# Reviewing a minibinder against a Hyphomicrobiales GAF domain

The site on this GAF domain-containing protein from Hyphomicrobiales posed a problem of mixed chemistry. Its strands offered aliphatic and aromatic side chains interspersed with polar ones, while the surrounding loops added charges and backbone groups. A binder had to cover nonpolar surface without stranding polar groups away from water.

Target sequence: MSPTRPTETDAAGTPVALAADAERLGTLNGYRILDTEPEAAFDELVRQASRACAAPVALVTLVDRARQWFKARHGLDRTETVLDQSVCAHALGGRDLLVIPDLSRDPRTAANPLVTGGSHLRFYAGAPLVAPNGHVLGTLCVVDDVPRPDGLSPEQAESLRALAGEVMRQIERRRAAPSGGSGEASGGPPGTD

Starting design, a 63-residue minibinder: SEYKELYEKILESTYKEVKDKYDKEELRKIFDNIAKQFGGDEGATIFALFQIGELLIIMPPRN

Co-folded model of the target and the binder:
């Protein structure tokens, strides 16, 4: 036990990868957004993403040390999932829009009743939430049970990227709020539209 | 390789949460299908497997 620490036995985590994730987590925690109450600004952004991409599900997801937590959700009731820490340290490598046109495109998996009966996930598109210091904190994503062989249209892709930028601006604005963020239960500035 | 290690960790982590719905080889087929869609871009593949694994855990089927 004592000579074997998790960092020494964790084949997925190099010292560089774990240090980079610690910096990302420090950035995320500095926003003080995890485990906060739903907020209209974020809820509107997931509704806009759902409309812009014509998708029934949209989420603002944030990747914590050992979980993915949902700041906003449309079409889904869950608020988080639990993840292995070593998975989380490597999970956010991409800076581009991620589009999966059809999860069941392989004929072998498309014919499998457990795939078709166990999940109706056919289409996914996600845009990264990139902080000013370059760390990726999570995603704005949309999900559909109808496949899209051509993915997102250029207009939809541009909209999803722009909305992910708006999510990040809201996270920044929240941190700058006068009373320290979500501690105020009512009566935030009345002029937010 | 680092890709193979991450792939297997995501597979195992996902399987632990969905083993009442999928056997591991069925889940592997889903993951391999996703990987094919990215043409060997290992970073994009790992990110996709992570996101889809999460969604398999939490999203009910649509009726």
């Amino acid at each position: 036990m004592s000579p074997t620490r998790p960092t020494e036995t964790d084949a997925a985590g190099t010292p560089v990868a774990l240090a980079a994730d610690a910096e990302r987590l420090g950035t995320l925690n500095g926003y003080r957004i995890l485990d906060t109450e739903p907020e209209a600004a974020f809820d509107e952004l997931v509704r806009q993403a759902s409309r812009a991409c014509a998708a029934p599900v949209a989420l603002v997801t944030l990747v914590d040390r050992a979980r993915q937590w949902f700041k906003a959700r449309h079409g889904l009731d869950r608020t988080e999932t639990v993840l292995d820490q070593s998975v989380c340290a490597h999970a956010l490598g991409g800076r581009d829009l991620l589009v999966i046109p059809d999860l069941s495109r392989d004929p072998r998996t498309a014919a499998n009743p457990l795939v078709t009966g166990g999940s109706h996930l056919r289409f996914y598109a996600g845009a990264p939430l990139v902080a000013p210091n370059g760390h990726v904190l999570g995603t704005l994503c949309v999900v559909d049970d109808v496949p899209r062989p051509d993915g997102l249209s250029p207009e939809q892709a541009e909209s999803l990227r722009a909305l992910a930028g708006e999510v990040m601006r809201q996270i920044e604005r929240r941190r700058a709020a006068p009373s320290g963020g979500s501690g105020e239960a009512s009566g935030g500035p009345p002029g937010t539209d | 390789s680092e890709y193979k290690e991450l792939y297997e960790k995501i597979l195992e982590s996902t399987y632990k949460e969905v083993k009442d719905k999928y056997d591991k080889e069925e889940l592997r087929k889903i993951f391999d299908n996703i990987a094919k869609q990215f043409g060997g871009d290992e970073g994009a593949t790992i990110f996709a497997l992570f996101q889809i694994g999460e969604l398999l855990i939490i999203m009910p089927p649509r009726n």

All structures were computed, and every statement about binding rests on a prediction for the modelled interface, not on a measurement. Each mutant was made from the best design so far and compared with it, and changes were carried forward only where stated.

## 1. P61->T

P61->T left predicted binding essentially unchanged. The proline, in the binder's C-terminal loop, had only grazed target G118 and H120. Threonine rested against G118 and made a backbone hydrogen bond to H120, while binder E2 lost its hydrogen bond to target H90. The rearrangement brought no net benefit.

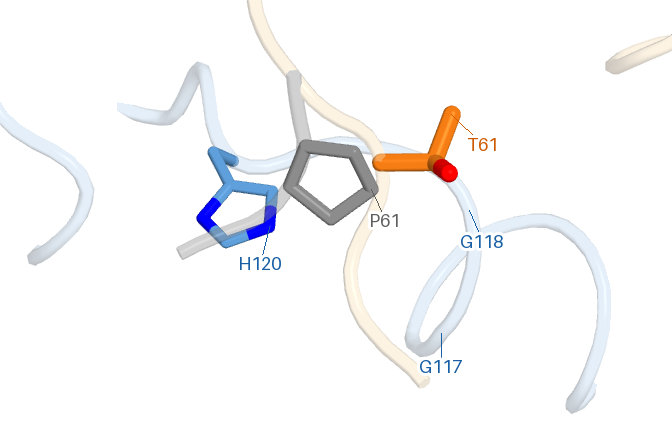
P61->T is shown near target G117, G118 and H120, with the old side chain gray, the new one orange and target residues blue. Dashes in these pictures mark polar contacts in a single prediction; some don't hold up in repeat predictions, and the text doesn't count them.

## 2. P61->D

With P61->D, predicted affinity again held about level. The aspartate found no lasting partner, and binder M59 lost contact with target V143. Since proline, threonine and aspartate fared alike, this loop position probably contributed little.

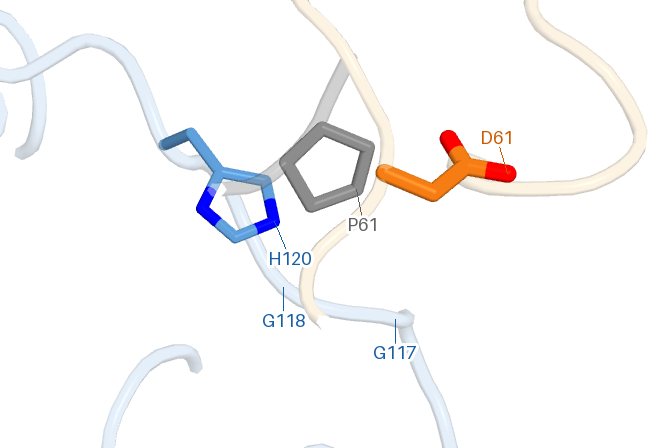
P61->D is shown beside target G117, G118 and H120.

## 3. L56->H

The L56->H mutant was predicted to bind worse. The leucine, in the binder's third helix, had lain against target L121. The mutant could not be placed reliably on the target, so its contacts were unknown, but a polar imidazole was plausibly a poor partner for that aliphatic side chain.

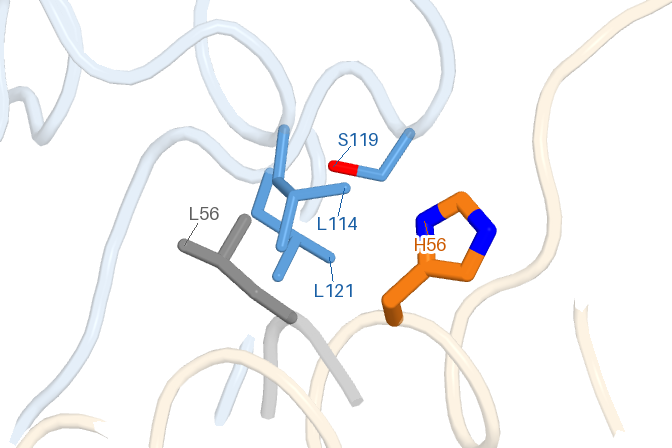
L56->H is shown with target L114, S119 and L121.

## 4. Q51->W

Q51->W underperformed in silico. This third-helix glutamine had both leaned on target Y124 and hydrogen-bonded to it. No dependable binding geometry emerged for the mutant. The much larger indole may have crowded the target's strands, and it could not reproduce the amide's hydrogen bonding.

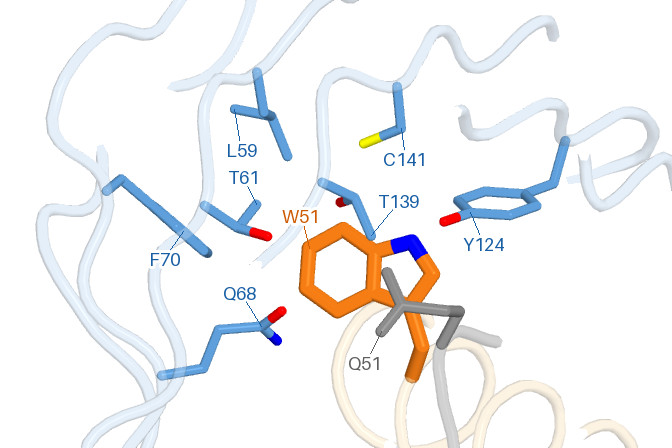
Q51->W is shown among target residues including Q68, F70, Y124 and T139.

## 5. E54->D and I57->M

Making E54->D and I57->M together in the third helix had little effect on predicted binding. Glutamate had touched target Q68, T81 and L83, with a hydrogen bond to T81. The shorter aspartate hydrogen-bonded to Q68 and T81 but no longer reached L83. Methionine met L83 instead, whereas isoleucine had only brushed target R78. The pair preserved the charge and may simply have redistributed the packing.

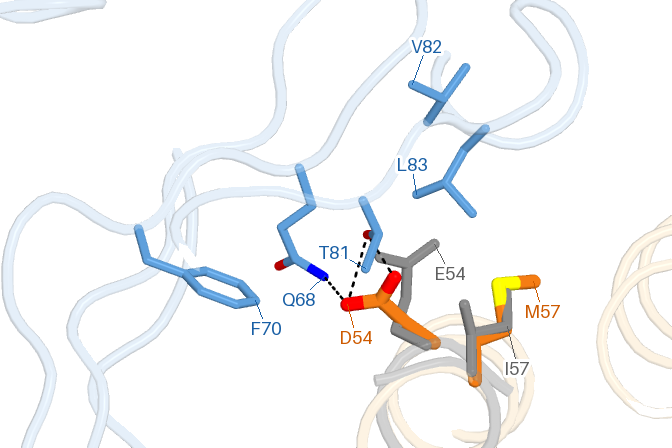
E54->D and I57->M are shown near target Q68, T81 and L83.

## 6. A48->T and L55->H

Predicted binding was weaker with A48->T and L55->H. In the third helix, alanine had sat against target L98, and leucine against target L121, Y124 and V143. Both changes brought polarity to largely nonpolar contacts, and threonine added bulk. Either could have been responsible, and the mutant's placement was too uncertain to tell.

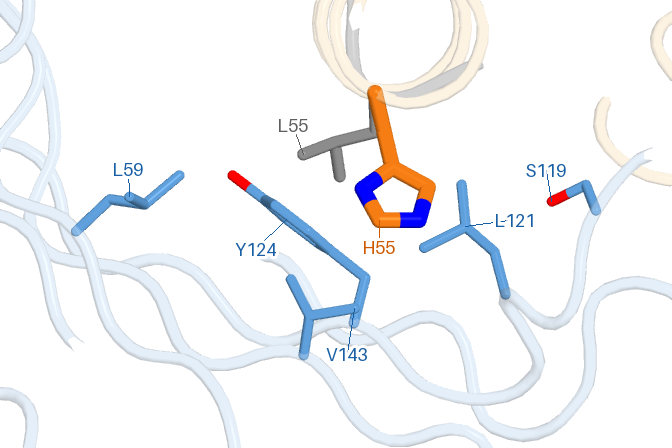
L55->H is shown near target L121, Y124 and V143, with the mutant overlaid on the earlier design's pose.

## 7. E26->D and E54->V

The mutant carrying E26->D and E54->V was predicted to bind better. In the second helix, D26 touched target P113, where glutamate had made no stable contact. Binder K29, I30 and Y22 also gained contacts, with target P113, L114 and G117 respectively. V54 gave up the hydrogen bond to target T81 but still lay against T81 and L83.

Closer seating of the second helix could have helped, as could removing a carboxylate that was costly to take out of water. This mutant did not separate the two. It became the best design so far, and both changes were carried forward.

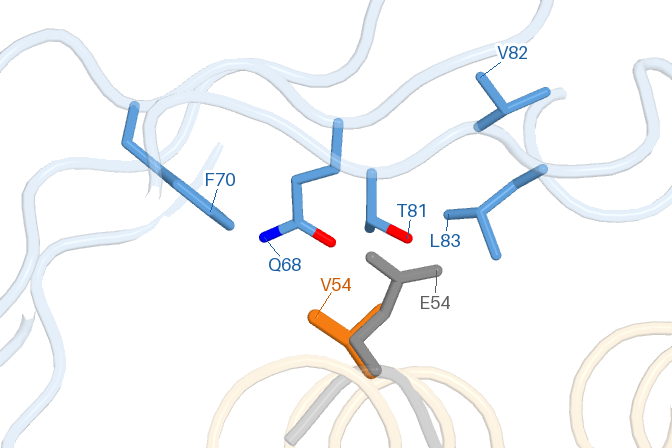
E54->V is shown with target Q68, F70, T81 and L83.

## 8. I10->W and I58->W

Predicted affinity decreased sharply with I10->W and I58->W. I10, in the first helix, had met target V87, while I58, in the third, had nestled against target F70, L76, R78 and T81. No trustworthy arrangement of the complex was found. Tryptophan may have been too large for one or both spaces.

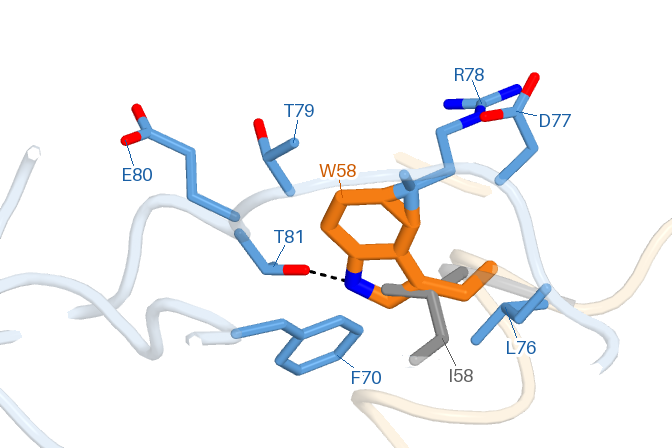
I58->W is shown near target F70, L76, R78 and T81.

## 9. S13->R and I57->Y

S13->R with I57->Y performed much like the best design so far in silico. Both original residues had been marginal to the interface. The first-helix arginine reached target V82 and hydrogen-bonded to its backbone, and the tyrosine rested on target T81. Meanwhile, binder Q51 lost its hydrogen bond to target Y124, so gains at the rim may have been offset nearer the centre.

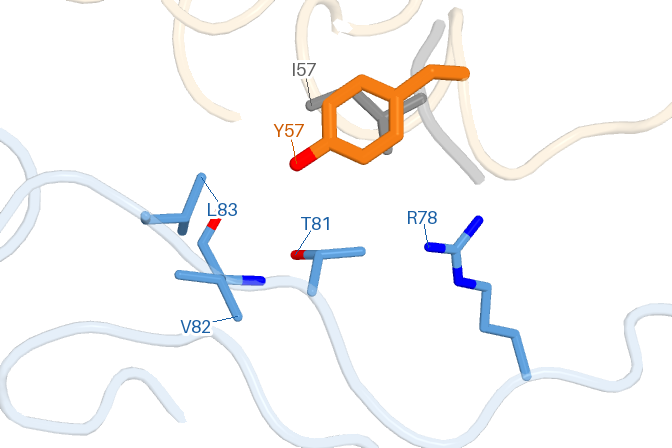
I57->Y is shown beside target R78, T81, V82 and L83.

## 10. L56->V

L56->V reduced predicted binding. The shorter valine lost leucine's contact with target L121 and only skimmed target L114. Binder M59 also came away from L121. Taken with the histidine mutant, this suggested that position 56 needed both the reach and the nonpolar character of leucine.

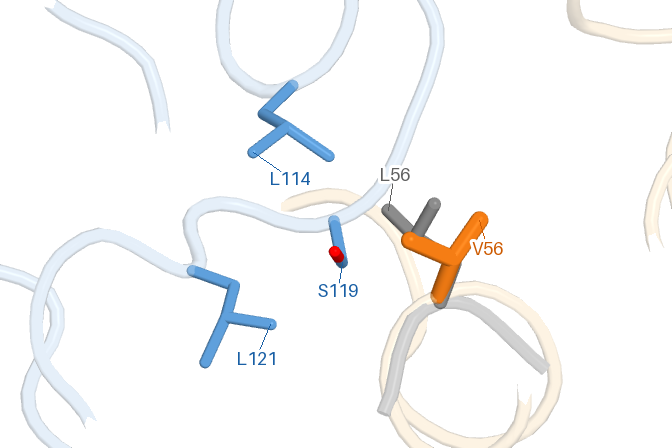
L56->V is shown with target L114, S119 and L121.

## 11. Y22->R and F38->L

Predicted binding stayed about the same with Y22->R and F38->L. The loop tyrosine had covered target P113 and G117, whereas arginine scarcely reached target S119. In the second helix, L38 kept phenylalanine's contact with target L98 but not with I100. Binder D26, K29 and I30 also parted from P113, while binder V54 gained target F70. The contacts did not explain why so many losses were tolerated.

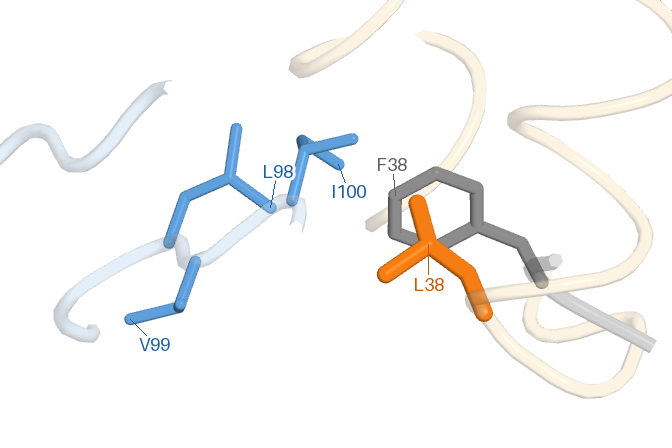
F38->L is shown next to target L98, V99 and I100.

## 12. I30->F

I30->F was predicted to bind about as well as the best design so far. This second-helix isoleucine had touched target P113 and L114, and phenylalanine spread across target L103, L114 and V115. However, binder K29 left P113, and binder Q51 lost its hydrogen bond to target Y124. The patch apparently accepted a larger hydrophobe without rewarding it.

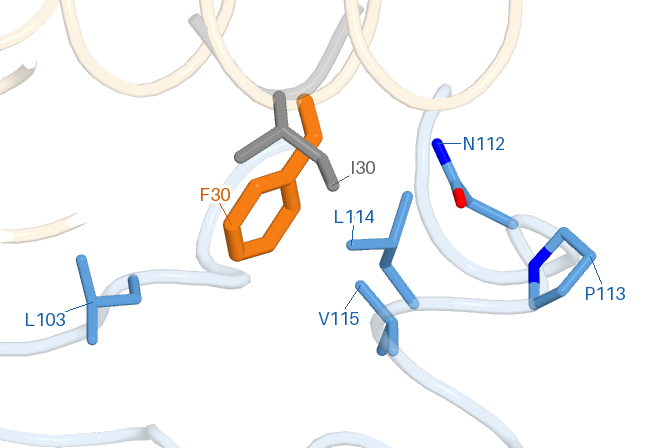
I30->F is shown among target L103, P113, L114 and V115.

## 13. Q37->Y

With Q37->Y, predicted binding was much stronger. The second-helix glutamine had hydrogen-bonded to the backbone of target D102 and leaned on target R105. Tyrosine retained a hydrogen bond to that backbone and lay against target I100, P101 and D102. Its advantage probably came from covering nonpolar surface with a rigid ring while still satisfying the polar partner. The change was carried forward in the new best design so far.

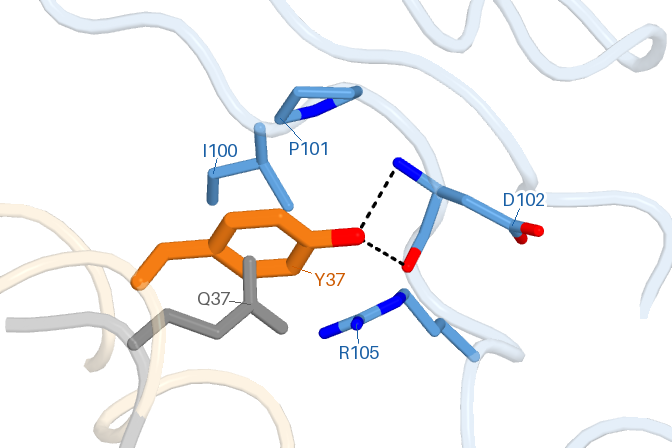
Q37->Y is shown with target I100, P101, D102 and R105.

## 14. F38->L and V54->E

Combining F38->L with V54->E gave a mutant that underperformed badly in silico. Leucine kept phenylalanine's contacts with target L98 and I100. Glutamate regained its hydrogen bond to target T81 and still touched T81 and L83, but lost valine's contact with target Q68. Because F38->L had been tolerated in an earlier pair, the returning charge was the likelier cause, although this mutant could not establish that.

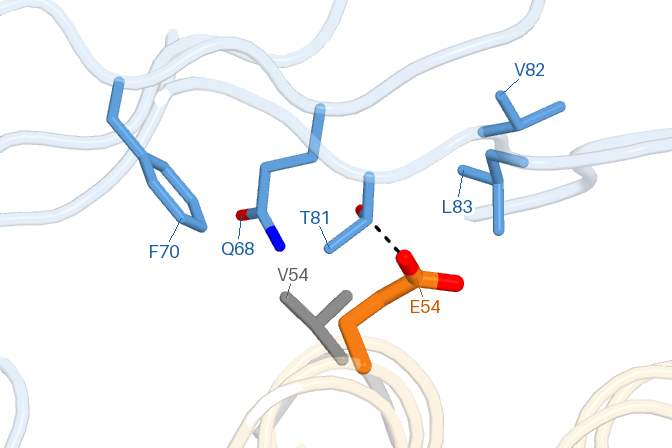
V54->E is shown near target Q68, F70, T81 and L83.

## 15. F50->N

F50->N improved predicted binding. In the third helix, phenylalanine had contacted target V63, L83, V87 and A91. Asparagine instead hydrogen-bonded to target Q85 and sat against C88. Elsewhere, binder L6 gained target V87 and binder I34 gained target I100, while binder A48 left target L98. Despite its hydrophobic contacts, the ring may have fitted awkwardly, with the small amide letting the helices settle differently. This mutant became the best design so far.

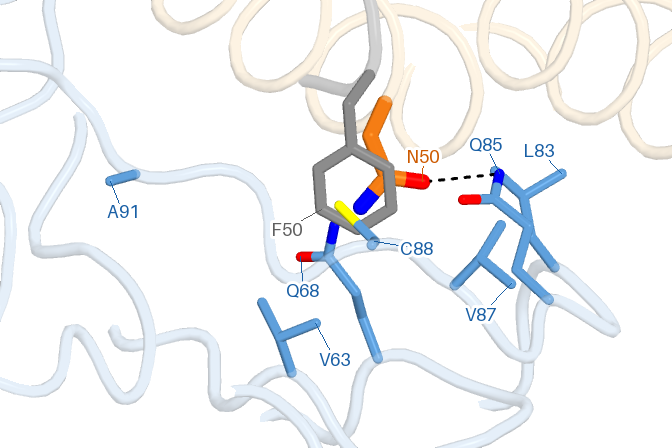
F50->N is shown among target residues including V63, Q85, V87 and C88.

## 16. E2->Y and V54->E

The E2->Y and V54->E mutant was predicted to bind far worse. Near the start of the first helix, tyrosine rested on target H90, which glutamate had only grazed. At position 54, valine's contacts with target Q68 and F70 gave way to a glutamate contact with target T81. The salt bridge between binder D41 and target R95 also disappeared. V54->E had now featured in two large declines, though each time with another change.

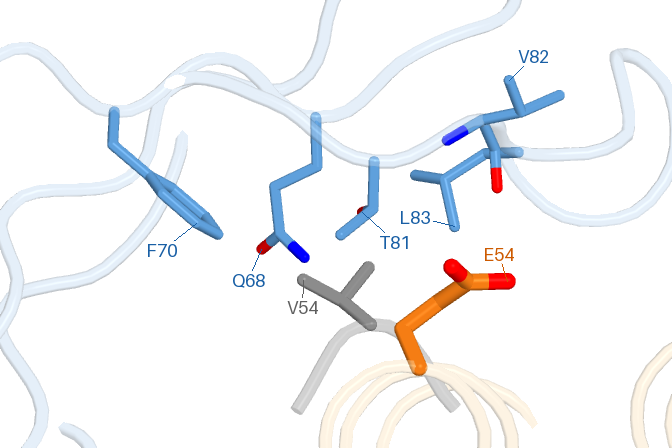
V54->E is shown beside target Q68, F70 and T81.

## 17. V54->E

V54->E alone greatly reduced predicted binding. Glutamate left target Q68 and F70 for T81 and L83, with no hydrogen bond to compensate. Binder D41 again lost its salt bridge to target R95, and binder Y37 no longer lay against target D102.

This isolated the effect of position 54 in this design. A partly buried carboxylate probably paid a desolvation cost that valine avoided, which also fitted the lack of improvement with aspartate. Valine therefore likely contributed to the gain in mutant 7, while the role of D26 remained unresolved.

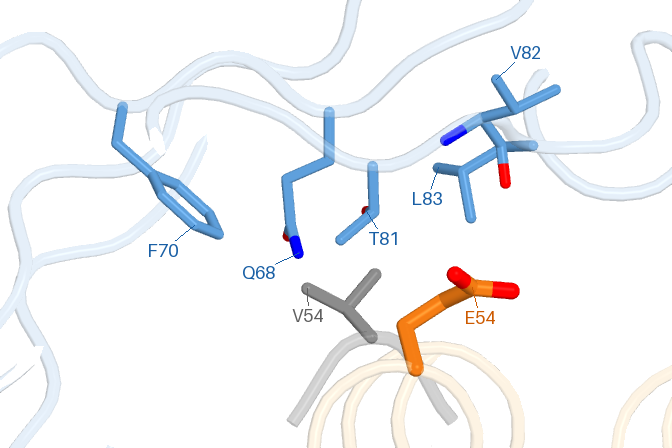
The lone V54->E change is shown with target Q68, F70, T81 and L83.

## What the predictions favor at this site

The best design overall was mutant 15, carrying E26->D, Q37->Y, F50->N and E54->V. It was predicted to bind far better than the starting design, and its interface was modelled with confidence.

Final sequence: SEYKELYEKILESTYKEVKDKYDKEDLRKIFDNIAKYFGGDEGATIFALNQIGVLLIIMPPRN

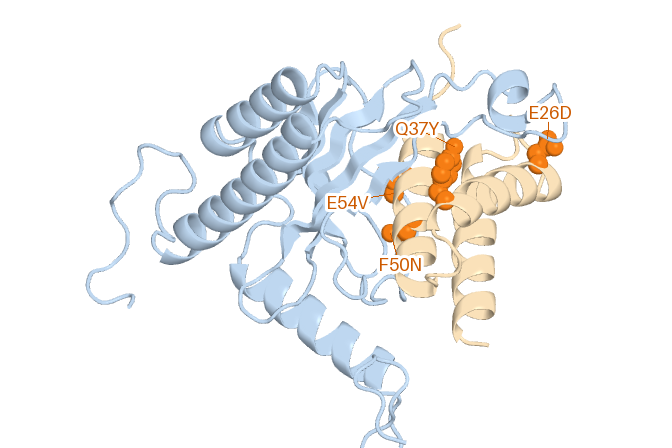
The final complex is shown with the target pale blue, the binder pale orange and side chains that differ from the start as orange spheres.

The binder's third helix carried most of the interface. The predictions favored a compact nonpolar residue at 54, facing target Q68 and F70, and leucine at 56, reaching target L121. Binder F47, I52, L55 and I58 supplied further hydrophobic packing, although none was tested alone. Amides suited positions 50 and 51, where N50 hydrogen-bonded to target Q85, and Q51 to target Q68 and T139. On the second helix, the predictions favored tyrosine at 37, covering target I100 and P101 while bonding to the D102 backbone.

They argued against glutamate at 54, histidine or valine at 56, and tryptophan at 51. Paired changes also cautioned against polar residues at 48 and 55 and tryptophans at 10 and 58. Changes at binder positions 13, 22, 30, 57 and 61 brought no predicted gain, even when they added contacts. Overall, the predictions favored nonpolar side chains sized to their spaces, with neutral polar groups where the target offered a hydrogen-bonding partner.